The starting design was a 79-residue minibinder that laid its third strand along a strand of the target, the bacterial UPF0102 protein ENM20_04105, with its first helix alongside.

Target sequence: MSPKTSSFARGRDAEERAAEYLERLGYRIIGRNVRVGRLGEIDLVAYDGEVLVFIEVKARSSKRFGLPEDALTLRKQRRLLEVARAYLSLSGLEGIVCRFDVIALELGAQPPAIRLYRNAFGSEEAL

Starting design: MKKLEITLQNEEGETKIIELLVPDDEDFSEVFYDAIEKEYPEIGSDNGGVIIEDDGDELRATVYLPDGSKDKVIMRVIE

A model of the two together, with the target as the first chain:
């Protein structure tokens, strides 16, 4: 086992691939591995046009997408909402239109398999 | 042991530098957050007051103070 910091680097490969994918789709990445105090973290924060998007990256070692495990649990949805609200409040961005996307990807696939779920929960709106 | 440098800078550019020695297997994110809580007890631990970004080489934070000002805090490994 490498030092604790390298354990956390494992998710960064998936996040880097997700960020590259989103940039090719025209997203502008403005934050990576964003933490708000001890409330939690958001994997990527980006603009899609004028909409601020909070992105969860789910890396899979298995071979199949489309199953219920690609969805976020209600508990995780609530956590992401809480963190996003705190982010907007601290950043002075209250009232901006935002949404939540999920990227699921299989790192071991050749070519890598990626699926974007726009508006994975909630709707495009101000929080 | 790793040597860490934490730089705190207010909006006027005034800086404070803190150096720490930590074990090689230390969780640097926790060291960073603990240092911020120690230096900024006024922001509280439950609701945030800090946005932290990790770019792989350093940790960067914006500390949002009650008077509306912002401090920047950066931690990097220097040995």
């Amino acid at each position: 086992m490498s030092p604790k910091t390298s354990s956390f680097a494992r998710g960064r490969d998936a996040e880097e691939r997700a960020a590259e994918y989103l940039e090719r789709l025209g997203y502008r990445i403005i934050g990576r591995n964003v933490r708000v105090g001890r409330l939690g973290e958001i994997d990527l924060v980006a603009y899609d046009g004028e909409v601020l998007v909070f992105i969860e990256v789910k890396a899979r070692s298995s071979k199949r997408f489309g199953l219920p495990e690609d969805a976020l649990t209600l508990r995780k949805q609530r956590r992401l909402l809480e963190v996003a609200r705190a982010y907007l409040s601290l950043s002075g961005l209250e009232g901006i239109v935002c949404r939540f996307d999920v990227i699921a990807l299989e790192l071991g696939a050749q070519p890598p398999a990626i699926r974007l779920y726009r508006n994975a929960f909630g709707s495009e709106e101000a929080l | 042991m790793k040597k860490l440098e934490i730089t705190l800078q207010n909006e006027e550019g005034e800086t404070k530098i803190i150096e720490l020695l930590v074990p090689d297997d230390e969780d640097f994110s926790e060291v960073f957050y603990d240092a911020i809580e120690k230096e900024y007890p006024e922001i509280g631990s439950d609701n945030g007051g800090v946005i932290i970004e990790d770019d792989g080489d350093e940790l960067r934070a914006t500390v949002y103070l009650p008077d509306g000002s912002k401090d920047k805090v950066i931690m990097r490994v220097i040995e």

All structures and outcomes here were predicted computationally, and none has been tested by experiment.

On binder strand 3, Val50 and Ile52 formed backbone hydrogen bonds with target Gly37 and Arg35, while Asp54 reached target Arg12 and Asn33. Binder Ile51 rested against Tyr87 and Leu90 of a target helix, joined at Leu90 by binder Tyr64. From the binder's helix, Glu30, Asp34 and Glu37 formed salt bridges with target Arg38. Each trial altered the parent, meaning the best design up to that point.

The first trial, p.Ile51Trp, enlarged the strand 3 side chain lying against target Tyr87 and Leu90. Computed binding went down sharply. The binder could no longer be placed reliably, perhaps because the indole ring was too bulky to fit against the target helix while the strands stayed paired.

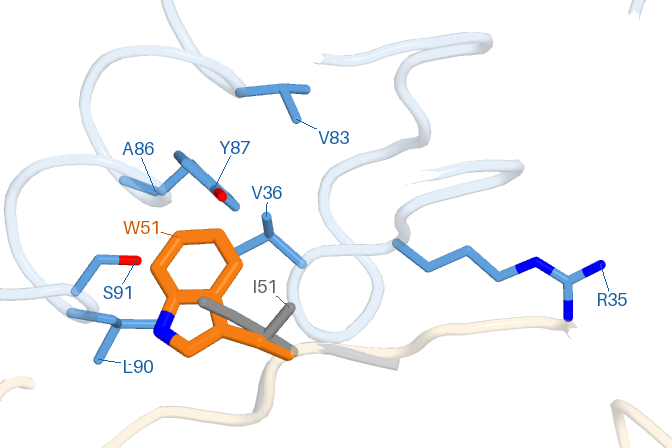
The p.Ile51Trp variant laid onto the parent's pose near target Tyr87 and Leu90, with the old side chain gray, the new one orange and target residues blue. The close-ups each come from a single predicted structure, whose polar contacts are dashed; only those that persist from model to model count as bonds in the text.

Next, p.Ile52Leu was combined with p.Tyr64Gln. Binder Ile52 had paired with the backbone of target Arg35, and Tyr64, on strand 4, had touched target Leu90. The pair was expected to reduce affinity greatly, and no dependable complex emerged. Leucine favors strands less than isoleucine does, and glutamine offers less nonpolar surface than tyrosine, so either could have been responsible.

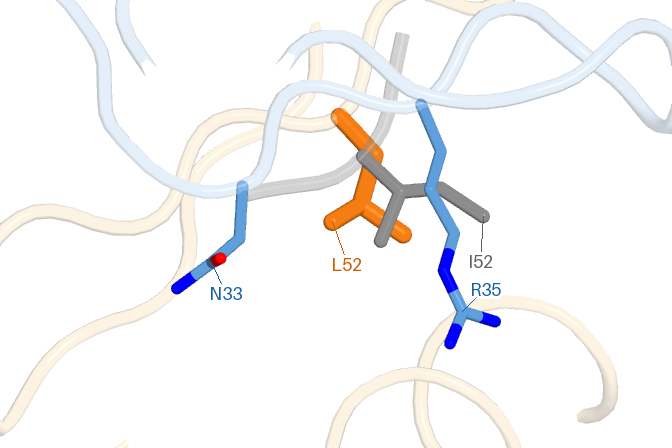
The p.Ile52Leu replacement beside target Asn33 and Arg35.

In the binder's helix, p.Tyr33Phe and p.Asp34Glu were tried together. Tyr33 had lain over target Gly37 and Arg38, and Asp34 had formed a salt bridge with that arginine. Computed binding went up, and this variant became the parent. Phe33 kept both contacts and added target Arg35, whereas Glu34 only grazed Arg38. Broader ring packing or glutamate's greater helix preference might have helped, but the trial could not separate them.

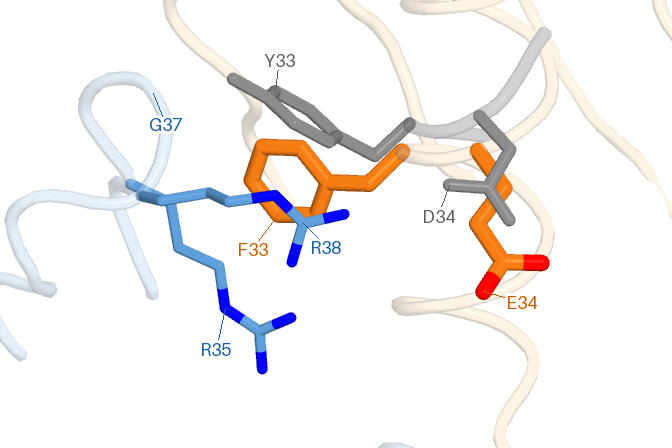
The p.Tyr33Phe and p.Asp34Glu replacements with target Arg35, Gly37 and Arg38.

The replacement p.Glu53Gln removed a charge from strand 3, where the glutamate had only brushed target residues Ile30 through Val34. It was expected to enhance affinity and was carried forward. Gln53 settled against target Val34, binder Glu30 gained a salt bridge with target Arg35, and binder Ile52 and Asp54 packed against target Arg35 and Arg32, respectively. A neutral amide was probably easier to accommodate beside valine, letting the strands sit closer.

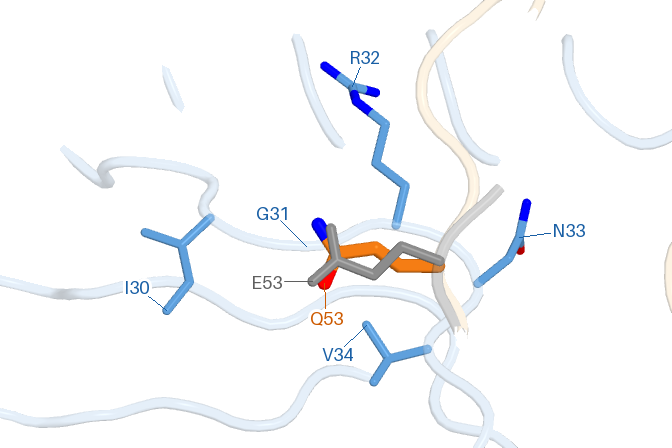
The p.Glu53Gln replacement alongside target Ile30 through Val34.

Two neighbors on strand 3 changed in p.Ile51Leu with p.Ile52Leu. The first isoleucine had contacted target Tyr87 and Leu90, and the second had both hydrogen-bonded to and leaned on target Arg35. A steep fall in computed binding followed, with no trustworthy binding pose. Although leucine is the same size, losing two adjacent beta-branched residues may have loosened the pairing strand.

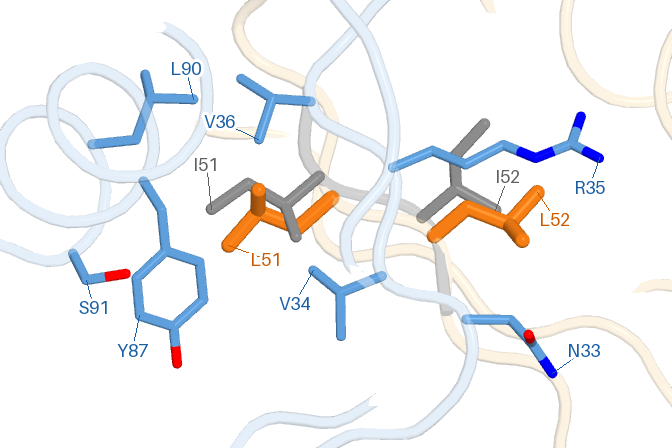
The p.Ile51Leu and p.Ile52Leu replacements near target Arg35, Tyr87 and Leu90.

Further along the strand came p.Asp54Pro. The parent's aspartate touched target Arg32 and Asn33, bonding to the backbone of the former and also hydrogen-bonding to the latter. Computed binding went down. Pro54 lay against target Phe8 and Asn33 without either bond, although binder Gln53 now bonded to the Arg32 backbone. Proline lacks both a backbone NH and a polar side chain, which likely explained the loss.

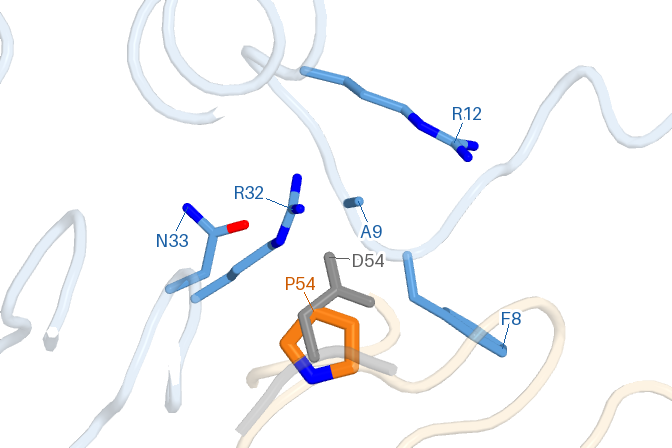
The p.Asp54Pro replacement among target Phe8, Arg32 and Asn33.

Another trial paired p.Ile51Leu, at the contact with target Tyr87 and Leu90, with p.Asp54Asn, at the contact with target Arg32 and Asn33. A large reduction in affinity was expected. Leu51 kept Tyr87 but lost Leu90. Asn54 preserved the hydrogen bonds and added one to the backbone of target Phe8, but stopped packing against Arg32; binder Val77 also met target Ser7. Poorer packing by leucine was a plausible cause, as was the loss of a negative charge near target arginines.

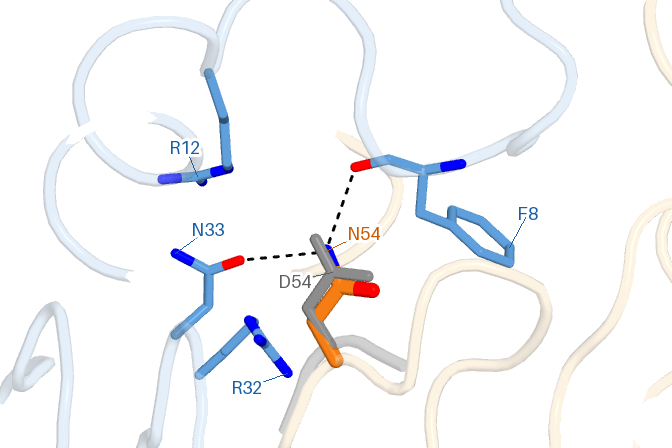
The p.Asp54Asn replacement with target Phe8, Arg12, Arg32 and Asn33.

Both residues changed by p.Ser29Ala and p.Ile52Arg lay near target Arg35: the helix serine barely reached it, while the isoleucine held it through backbone and side chain. Computed binding dropped heavily, and the binder's placement became uncertain. A new arginine beside the target's own may have been repelled, though a contribution from the alanine could not be excluded.

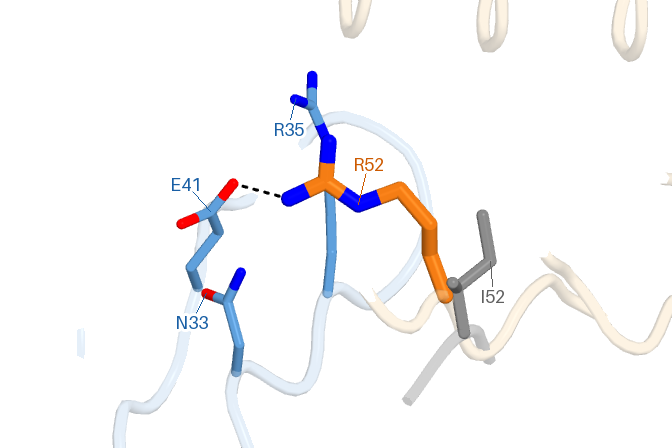
The p.Ile52Arg replacement near target Asn33, Arg35 and Glu41.

With p.Glu30His, an imidazole replaced the helix carboxylate that formed a salt bridge with target Arg35. This was expected to reduce affinity. His30 found no lasting partner, and the packing of binder Ile52 on target Arg35 and binder Asp54 on target Arg32 disappeared. Histidine apparently supplied nothing in place of the lost attraction.

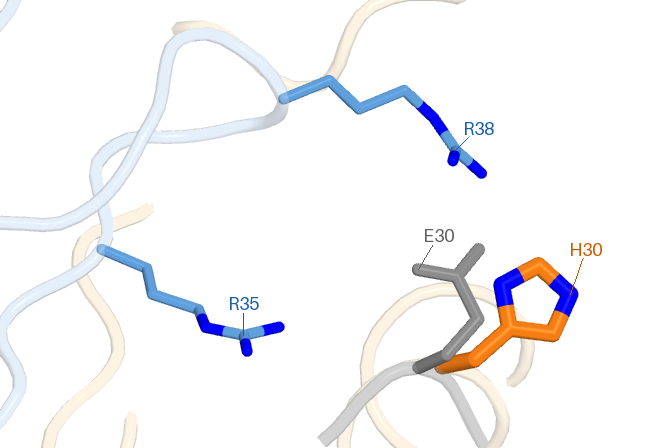
The p.Glu30His replacement with target Arg35 and Arg38.

The replacement p.Ile51Phe put an aromatic ring where isoleucine met target Tyr87 and Leu90. Down went computed binding, by a wide margin, leaving no reliable pose. Taken with the tryptophan and leucine variants, this suggested that the site needed isoleucine's compact, beta-branched shape as well as its hydrophobicity.

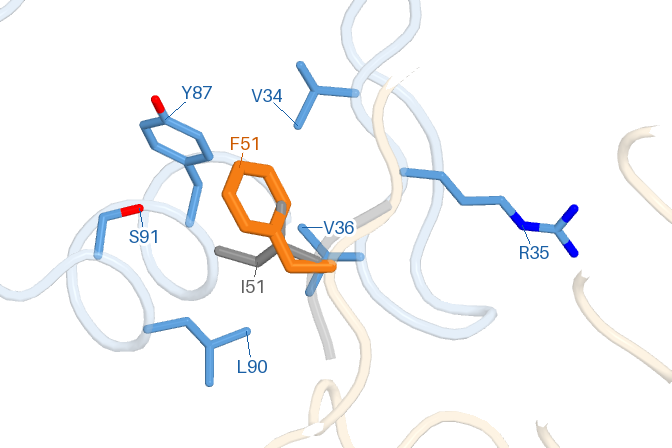
The p.Ile51Phe replacement near target Val36, Tyr87 and Leu90.

In p.Phe33Lys, lysine replaced the helix ring that covered target Arg35, Gly37 and Arg38. Affinity was expected to be much reduced, and the complex could not be modelled with confidence. The likely reason was that a flat packing surface had given way to a positive charge between two arginines.

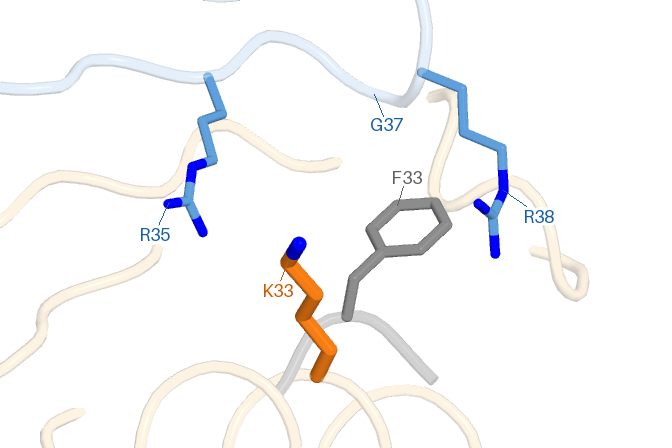
The p.Phe33Lys replacement beside target Arg35, Gly37 and Arg38.

The binder's salt bridge to target Arg35 was also the site of p.Glu30Trp. Computed binding stayed about level, and the parent was retained. Trp30 packed against that arginine, and binder Ser29 hydrogen-bonded to target Arg35 and Glu41, although binder Asp27 came close to the like-charged Glu41. The broad indole and the added bonds may have compensated for the salt bridge in a way histidine had not.

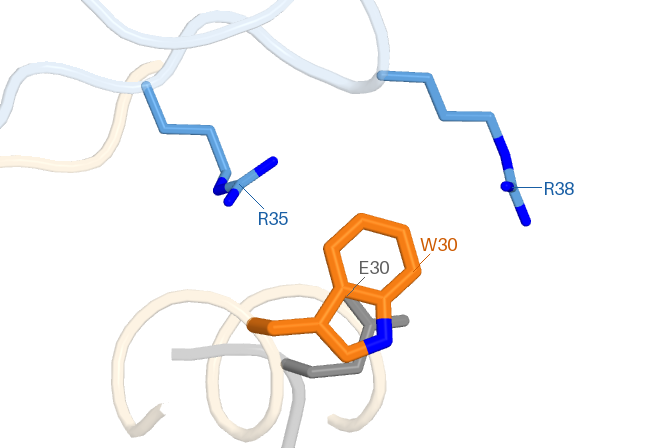
The p.Glu30Trp replacement with target Arg35 and Arg38.

The replacement p.Phe33Tyr restored the hydroxyl to the ring lying over target Arg35, Gly37 and Arg38. No real change in affinity was expected, so phenylalanine stayed. Tyr33 touched the same residues, suggesting that the ring was what mattered and cautioning against crediting the earlier gain to phenylalanine alone.

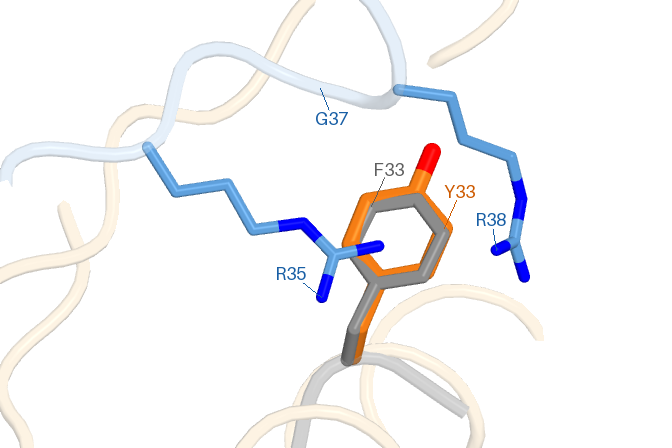
The p.Phe33Tyr replacement against target Arg35, Gly37 and Arg38.

On strand 3, p.Val50Ala shortened the residue whose backbone paired with target Gly37. Computed binding went down. That hydrogen bond survived, but binder Glu30 and Phe33 both lost hold of target Arg35. The valine may have supported the strand and the position of the neighboring helix.

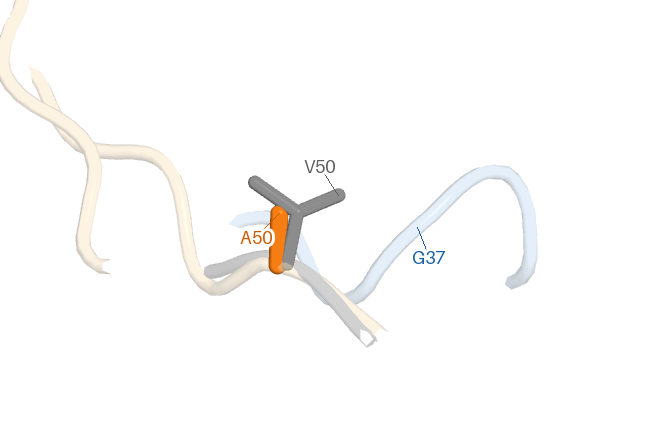
The p.Val50Ala replacement opposite target Gly37.

The combination of p.Val50Ile and p.Gln53Val altered that same partner of target Gly37, along with the glutamine resting on target Val34. Together they were expected to reduce affinity. Ile50 kept the backbone bond, and Val53 touched target Gly31 as well as Val34. These contacts did not explain the decline, and neither replacement was tested alone.

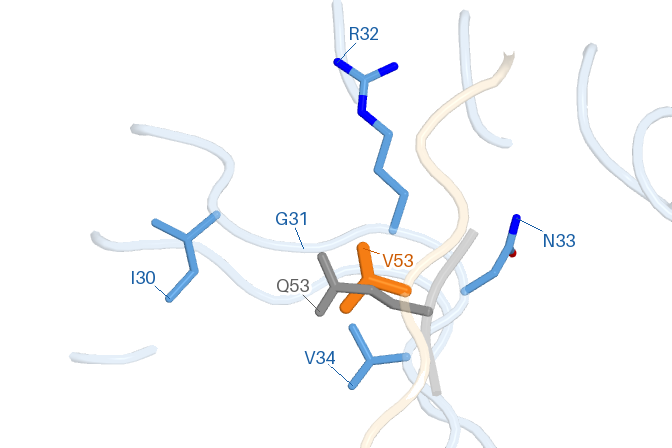
The p.Gln53Val replacement alongside target Ile30 through Val34.

In a binder loop, p.Asp46Pro replaced a residue with no persistent target contact. Computed binding went up, making this the new parent. Pro46 also stayed clear of the target, so any effect was presumably indirect, perhaps through stiffening of the loop leading into strand 3.

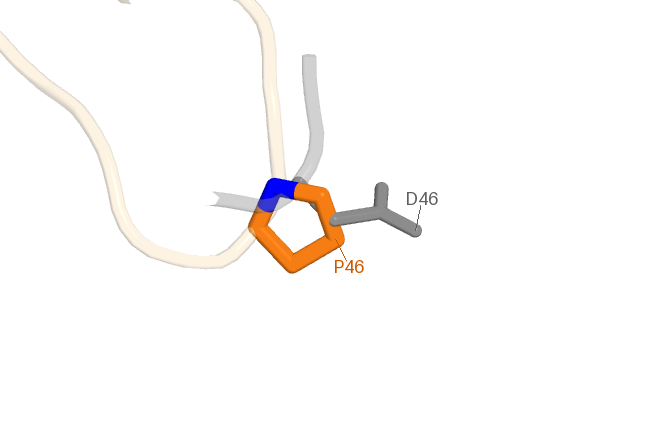
The p.Asp46Pro replacement, with no target residue close enough to be drawn.

Back on the binder's helix, p.Glu37Phe exchanged the glutamate that formed a salt bridge with target Arg38 for an aromatic residue. The expected effect was reduced affinity. Phe37 lay against target Gly37 and Arg38, while binder Ile52 stopped packing on target Arg35. Here, ring contact seemed an inadequate substitute for charge pairing.

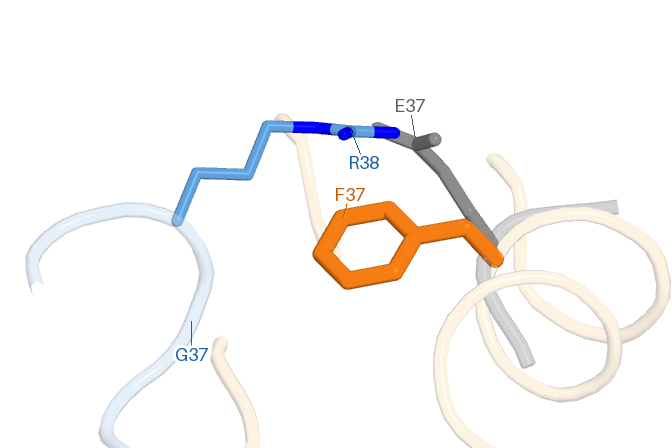
The p.Glu37Phe replacement near target Gly37 and Arg38.

The replacement p.Ser45Glu added a charge at a binder loop position that had no regular contact with the target. Computed binding hardly moved, and the serine was kept. Glu45 found no partner either, probably being too distant to matter.

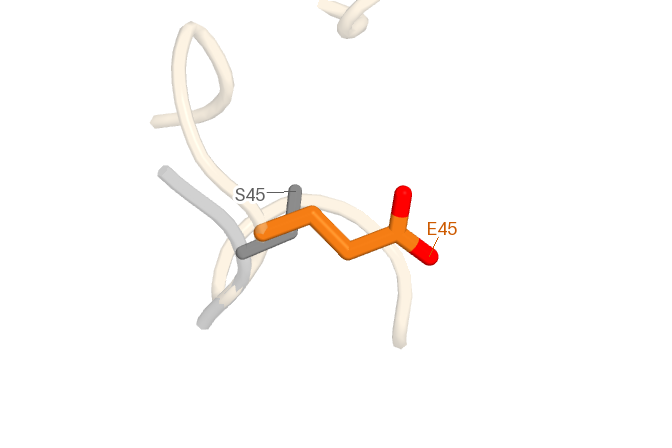
The p.Ser45Glu replacement, with no target residue within drawing range.

On the parent carrying Pro46, p.Phe33Tyr was tried again at the ring covering target Arg35, Gly37 and Arg38. Expected affinity was essentially unchanged, and the parent stood. Tyrosine again made the same contacts, consistent with either ring serving here.

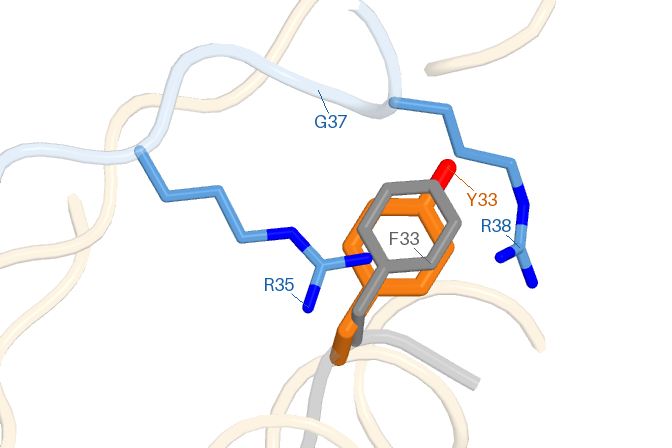
The p.Phe33Tyr replacement in the Pro46 parent, with target Arg35, Gly37 and Arg38.

The best design overall carried p.Tyr33Phe, p.Asp34Glu, p.Asp46Pro and p.Glu53Gln. Its computed binding was far above that of the start, and its interface was predicted with confidence. In that model, binder Phe28, Leu59, Met75 and Val77 also gathered around target Phe8.

Final design: MKKLEITLQNEEGETKIIELLVPDDEDFSEVFFEAIEKEYPEIGSPNGGVIIQDDGDELRATVYLPDGSKDKVIMRVIE

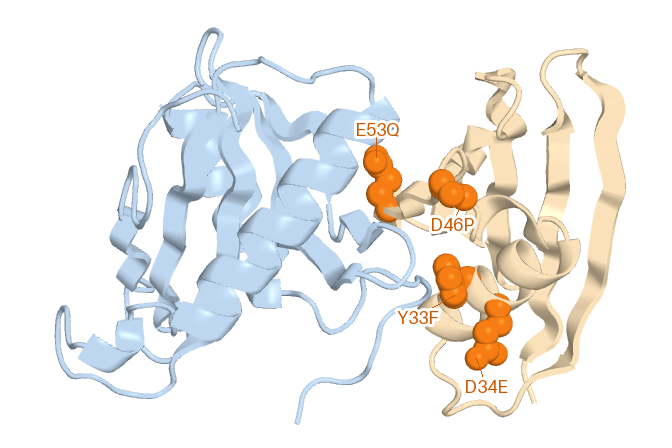
The whole final complex, with the target pale blue, the binder pale orange and the side chains that differ from the start as orange spheres.

Overall, the predictions favored a binder strand paired with the target backbone at Arg32, Arg35 and Gly37. Along it, they preferred valine at binder position 50, isoleucine at 51 against target Tyr87 and Leu90, neutral glutamine at 53 beside target Val34, and aspartate at 54 by target Arg32 and Asn33. Isoleucine at 52 also looked worth keeping, although it was only ever changed alongside another residue. On the binder's helix, they favored phenylalanine or tyrosine at 33, glutamate at 37 for target Arg38, and glutamate or tryptophan at 30 for target Arg35. Proline was favored at loop position 46, away from the interface. The predictions weighed against aromatic rings at binder positions 51 and 37, histidine at 30, alanine at 50, proline at 54, and positive charges facing the target's arginines.